Side-chain substitutions in a minibinder against an Imperialibacter addiction module component

The starting design was a 75-residue minibinder that sat with all three of its helices against the target, an addiction module component from an unclassified Imperialibacter, or possibly one domain of that protein. All structures and binding effects described here came from prediction rather than measurement.

Target sequence: MDLKAAKLEVMQKIMNVSTEALLEKIDKLLEEEMIVGYTAKGEPLTKKDYNLRLEKAEQQIASGDYLTQEDLEKEVENW

Starting binder sequence: GSLSPKEQAEIAIEILKNFISDPNVPPEVKKVARKGVKTLEKKLKSPDVKRKGKKLARLSNNWLALAMALLRRAR

The predicted pose of the binder on its target:
Amino acid sequence: MDLKAAKLEVMQKIMNVSTEALLEKIDKLLEEEMIVGYTAKGEPLTKKDYNLRLEKAEQQIASGDYLTQEDLEKEVENW
Amino acid sequence: GSLSPKEQAEIAIEILKNFISDPNVPPEVKKVARKGVKTLEKKLKSPDVKRKGKKLARLSNNWLALAMALLRRAR
């Protein structure tokens, strides 16, 4: 089945969704699996992956668990 | 899910690149972000990347957190 036919079939199934809870799950899946960028090597990045990394970094800042630029450069020097 | 050390670094690079391209991000933050991208990309391409995967992931996490802390201070 080509992509156009598969897409149409999925769209028809969504039109037949009869519960709000199921529609919310479908919406969340589409939102989270959206490709929002690619790595330098061409690997896809999802919105879920991007947001999880931002959340982790925000937790580090809130706990004071982050390094200065000098500390980071020293770590690179001792690689 | 859990991300491999390589994937953690690659996502951090993409976030830092977004800071570089965002006109609302101050130059001070963009300077740190550019240094981070250059450094992390070099380590990703090195022959020891598999052996030093955890160290690379930690470096990427800390570089992203620094850039975000500087951005937050500028507000």

Binder helix 1 lay across the target's strand residues T39 and L45 and the neighbouring helical surface around Y50 and R53. Helix 3 followed the target from R53 to W79, while helix 2 formed a salt bridge with target E73 and rested against V76 and W79. Each step made one or more swaps in the parent, meaning the best binder up to that point.

1. Benchmarked against the parent, the L56M variant ranked about equally for predicted binding. Leucine at this helix 3 position lay against target W79, and methionine did the same. The two hydrophobic side chains are similar in size and apparently covered the indole ring comparably well. L56 was retained.

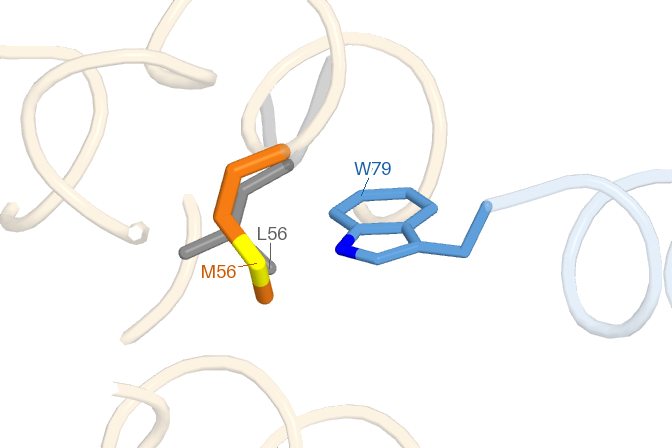
L56M beside target W79, with the old side chain in gray, the new one in orange and the target residue in blue. The close-ups each come from a single predicted structure, whose polar contacts are dashed; the text goes by what most predictions agree on, which may be fewer bonds.

2. With L64I, the binder was predicted to hold the target more tightly. Both isomers touched target A57 from helix 3, but new contacts appeared elsewhere: binder L3, I11 and N61 met target D49, Y50 and K56, respectively. Isoleucine branches nearer the backbone and may have subtly changed how the helices settled, although its own contact did not explain the gain. This variant became the parent.

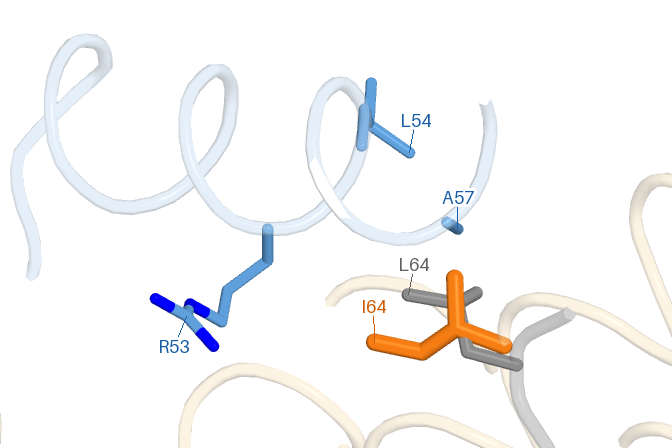
L64I with target R53, L54 and A57.

3. When N62Q was introduced, the computed verdict for binding was essentially no change. In helix 3, asparagine had hydrogen-bonded to target Q60 and leaned on L67 and L72. The longer glutamine bonded instead to the target backbone at D65 and L67 and added packing against Y66. Binder A65, L66 and M68 each lost a contact, however, which may have offset these gains. The swap was not carried forward.

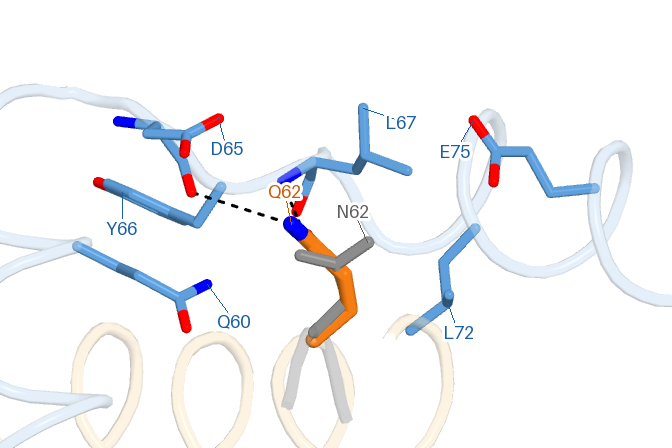
N62Q among target Q60, D65, Y66, L67, L72 and E75.

4. Compared with the parent, the K43Y variant ranked far lower for predicted binding. Lysine in helix 2 had rested on target W79. Tyrosine kept that contact, touched target V76 and hydrogen-bonded to its backbone. Meanwhile, binder K55 lost its bond to the target N78 backbone, and binder N62 exchanged target Q60 for the L67 backbone. The rigid ring may have disturbed this end of the interface, but the contacts hardly accounted for so large a drop. K43 stayed.

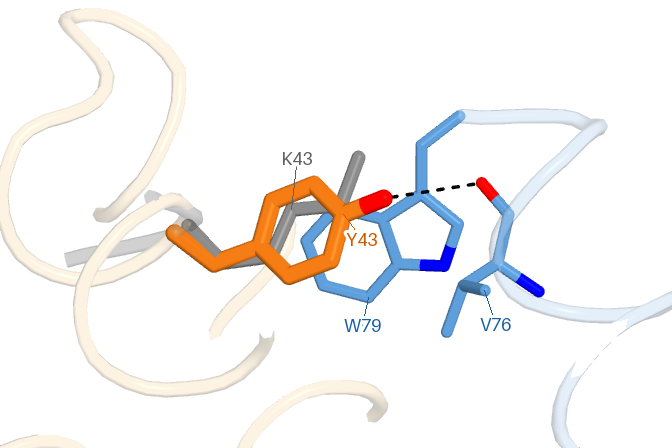
K43Y next to target V76 and W79.

5. As for E14D+K43I+L44K+A65S, the modelled binder held the target more loosely. In helix 1, D14 hydrogen-bonded to target Y50, which glutamate had only grazed, while binder N18 lost its bond to that tyrosine. In helix 2, I43 still touched target W79, and position 44 made no lasting contact with either side chain. In helix 3, S65 kept target A57, reached Y66 and bonded to Q60, but binder K52 lost its bond to the W79 backbone. The lost bonds may have mattered, though no single swap could be blamed. All four were discarded.

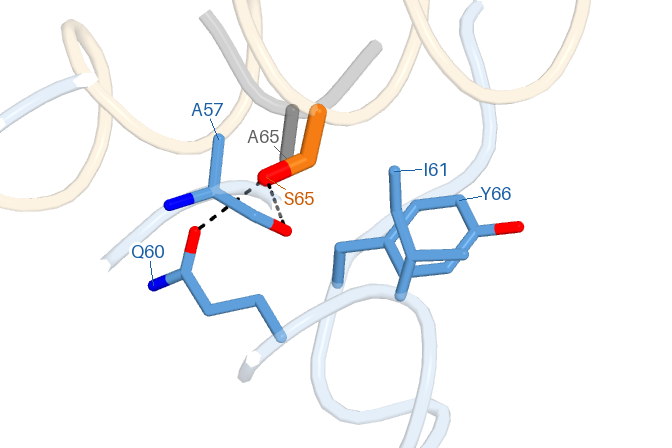
A65S with target A57, Q60, I61 and Y66.

6. Introducing K6N left predicted binding about where it had been. The helix 1 lysine had sat near the similarly charged target K41, whereas asparagine had no persistent partner. Removing that repulsion brought no evident benefit, perhaps because two flexible lysines can readily avoid each other in solvent. The parent was unchanged.

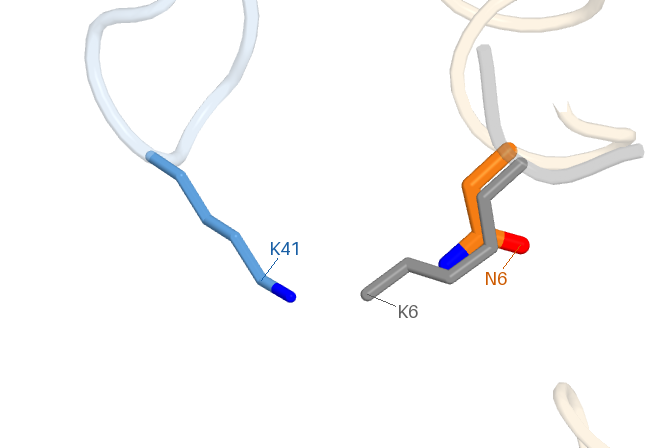
K6N and target K41.

7. Set against the parent, the W63Y variant ranked about level for computed binding. Tryptophan and tyrosine each met target L72 from helix 3. The smaller aromatic ring therefore seemed sufficient for this hydrophobic contact, but it offered no advantage, and W63 was kept.

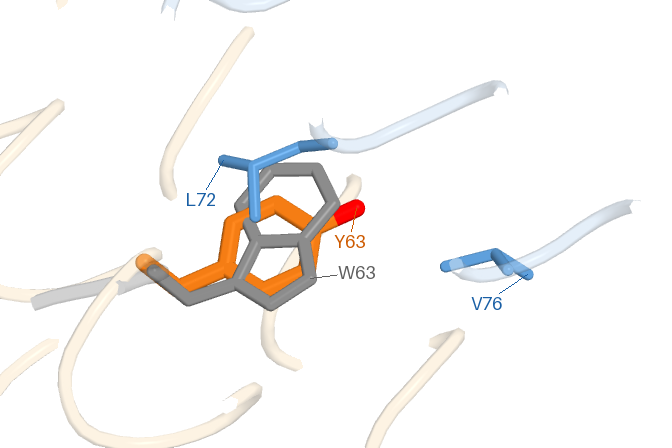
W63Y near target L72 and V76.

8. In the case of N18D, the prediction was tighter binding. Asparagine in helix 1 had both packed against target Y50 and hydrogen-bonded to it, and aspartate preserved both interactions. A carboxylate is generally a stronger acceptor for a tyrosine hydroxyl than an amide is, so the gain plausibly reflected a better bond at the same reach. Although binder M68 lost contact with target L54, the variant became the parent, now carrying L64I+N18D.

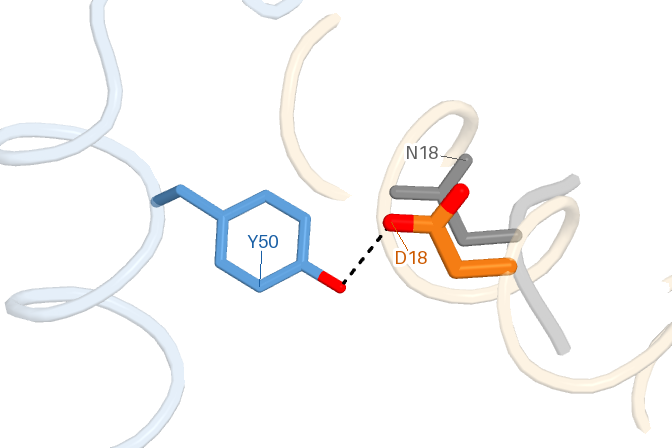
N18D beside target Y50.

9. When N61Q+N62Q+A65V+A69L was introduced into helix 3, the computed verdict for binding was improvement. Binder Q61 retained the contacts with target R53 and K56 and added hydrogen bonds to the R53 backbone and Q60. Binder Q62 traded target Q60 for the D65 and L67 backbone and touched Y66. Binder V65 reached beyond target A57 and Q60 to I61 and Y66, the pair on which L69 rested as alanine had before it. Longer amides and fuller hydrophobic packing may have complemented each other. N62Q alone had been neutral in step 3, but the gain could not be assigned to any one swap. All four entered the parent.

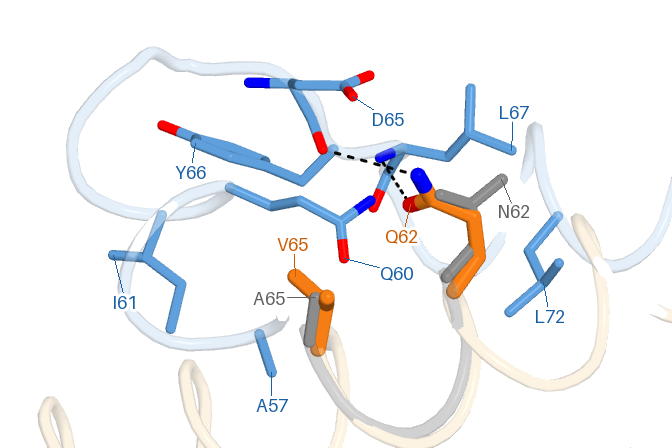
N62Q and A65V with target A57, Q60, I61, D65, Y66, L67 and L72.

10. Relative to this new parent, the I11L variant ranked about equally for predicted binding. Either isomer in helix 1 contacted target L45, D49, Y50 and R53, suggesting that the patch accepted aliphatic bulk with either branching pattern. New hydrogen bonds from binder Q8 and S60 to target R53 brought no net gain, and I11 remained.

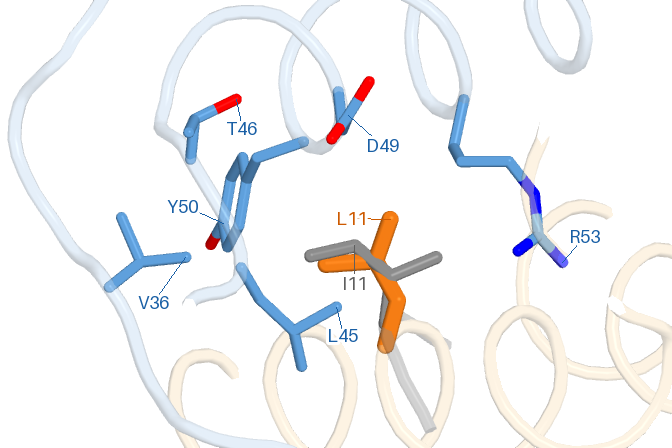
I11L among target V36, L45, T46, D49, Y50 and R53.

11. With E7K, the binder was expected to hold the target much as the parent did. Glutamate in helix 1 had lain near the negative charge of target E43. Lysine removed that pairing, lay along target T39 and L45, and hydrogen-bonded to the P44 backbone. These seemingly favorable contacts did not explain the neutral result, and the swap was not adopted.

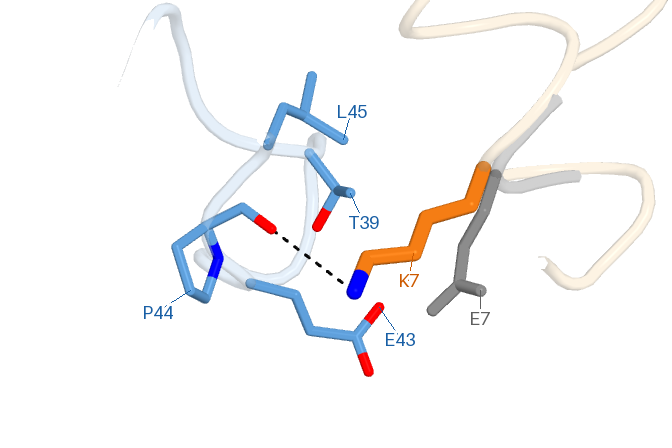
E7K with target T39, E43, P44 and L45.

12. On introduction of K55A, modelled binding showed no appreciable change. The helix 3 lysine had bonded to the target backbone at E75 and N78 and lain against W79, which alanine only brushed. Binder D48 and Q62 also lost hydrogen bonds, while binder K43 gained one to the target V76 backbone. The bonds made by K55 may have been worth little once the cost of ordering a flexible chain was paid. The parent kept K55.

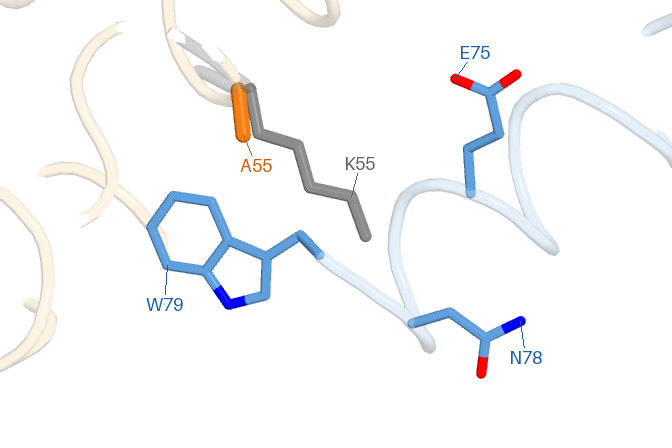
K55A near target E75, N78 and W79.

13. Benchmarked against the parent, the D18E variant ranked lower for predicted binding. Glutamate kept the charge, the hydrogen bond to target Y50 and the packing against it, and the only contact lost was between binder L66 and target L72. The extra methylene may have made the bond geometrically poorer or costlier to form, implying that length mattered as well as charge. D18 was retained.

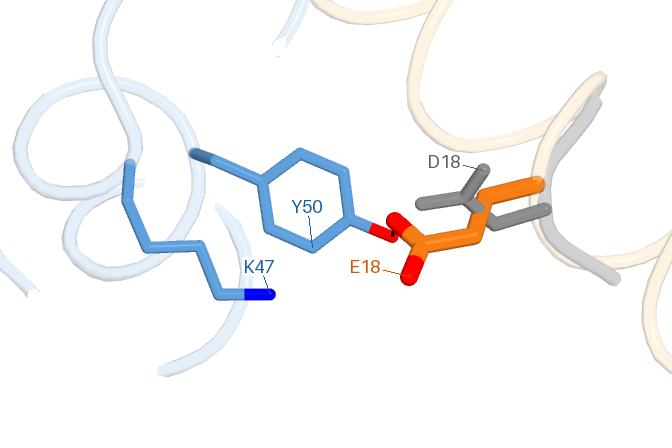
D18E with target K47 and Y50.

14. For I15F, the prediction was looser binding. Isoleucine in helix 1 had fitted against target Y50, R53 and L54, whereas phenylalanine touched only Y50 and L54. Binder D18 also stopped packing against Y50, and binder M68 parted from target E58. The ring was probably too bulky for this site and unsettled its neighbours. I15 stayed in place.

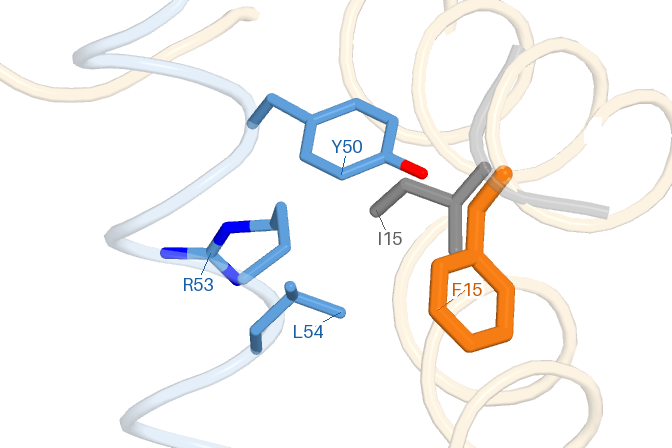
I15F beside target Y50, R53 and L54.

15. When D18L was introduced, the computed verdict for binding was severe impairment. Leucine still touched target Y50 but could not hydrogen-bond to it. Further along helix 1, binder L3 and I11 lost target D49, and binder E10 lost its bond to the target A40 backbone. This pattern suggested that aspartate helped to position the whole helix. The swap was rejected.

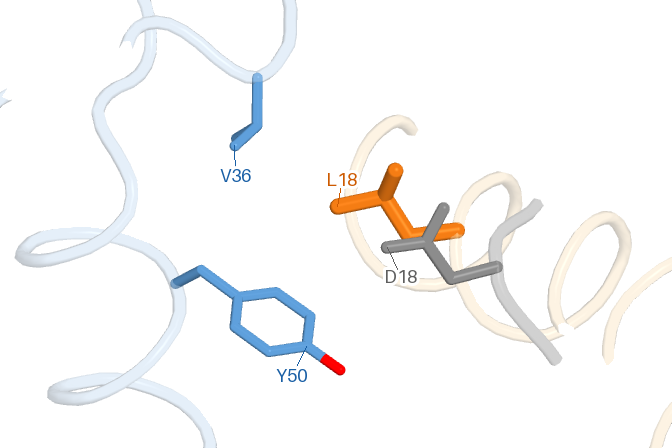
D18L with target V36 and Y50.

16. Against the same parent, the D18W variant ranked lower for predicted binding. Tryptophan likewise lay against target Y50 without a hydrogen bond, and binder L3 and I11 again lost target D49. Its broad ring may have recovered more through packing than leucine had, but it did not make up for the short polar acceptor. D18 was kept.

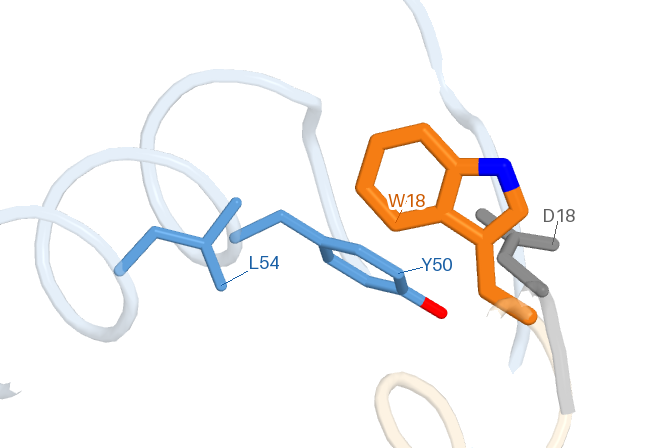
D18W next to target Y50 and L54.

17. With Q61F, the modelled binder held the target far more loosely. Glutamine in helix 3 had linked target R53 and Q60 through hydrogen bonds, whereas phenylalanine merely rested on K56 and A57. Binder Q62 picked up a bond to target Q60, but binder D48 and K55 each lost one elsewhere. A nonpolar ring appeared poorly suited to this polar stretch of the target, and Q61 remained.

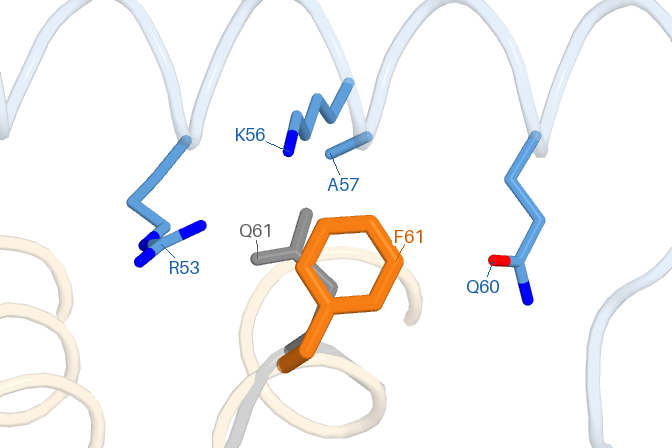
Q61F among target R53, K56, A57 and Q60.

The best design overall was the one reached in step 9, carrying N18D+N61Q+N62Q+L64I+A65V+A69L. It ranked far above the start for predicted binding, and its interface was modelled with moderate confidence.

Final binder sequence: GSLSPKEQAEIAIEILKDFISDPNVPPEVKKVARKGVKTLEKKLKSPDVKRKGKKLARLSQQWIVLAMLLLRRAR

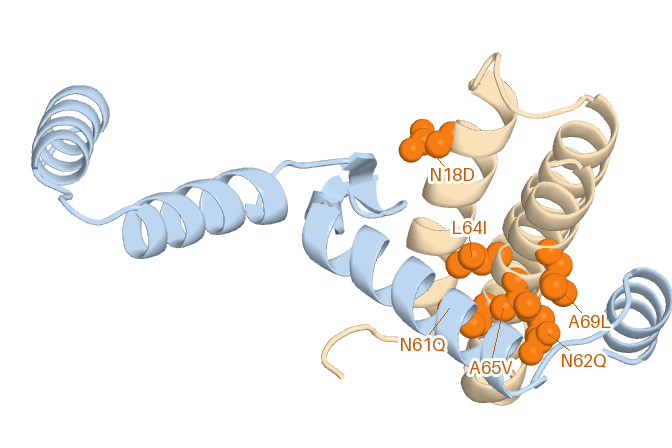
The whole final complex, with the target in pale blue, the binder in pale orange and the side chains that differ from the start as orange spheres.

Taken together, the predictions favored a binder that combined well-placed polar groups with close-fitting hydrophobic packing. The clearest preference was at binder position 18, facing target Y50, where the short, charged aspartate outranked asparagine, glutamate, tryptophan and leucine. Beside it, aliphatic residues at binder positions 11 and 15 covered the target surface from L45 to L54, with isoleucine or leucine acceptable at 11 and isoleucine preferred to phenylalanine at 15.

Along helix 3, the predictions favored a hydrogen-bonding amide at binder position 61, facing target R53 and Q60, and isoleucine at binder position 64. Binder Q61, Q62, V65 and L69 were favored as a set, with Q62 reaching the target's loop backbone and the last two covering target I61 and Y66. Target W79 was surrounded by binder K43, D48, K52, K55, L56 and L59, of which positions 55 and 56 tolerated the swaps tried. Relieving like charges at binder positions 6 and 7 gave no computed benefit. The changes to avoid, according to the predictions, were lengthening the acid at binder position 18, removing its hydrogen bond, and placing aromatic rings at binder positions 15, 43 or 61.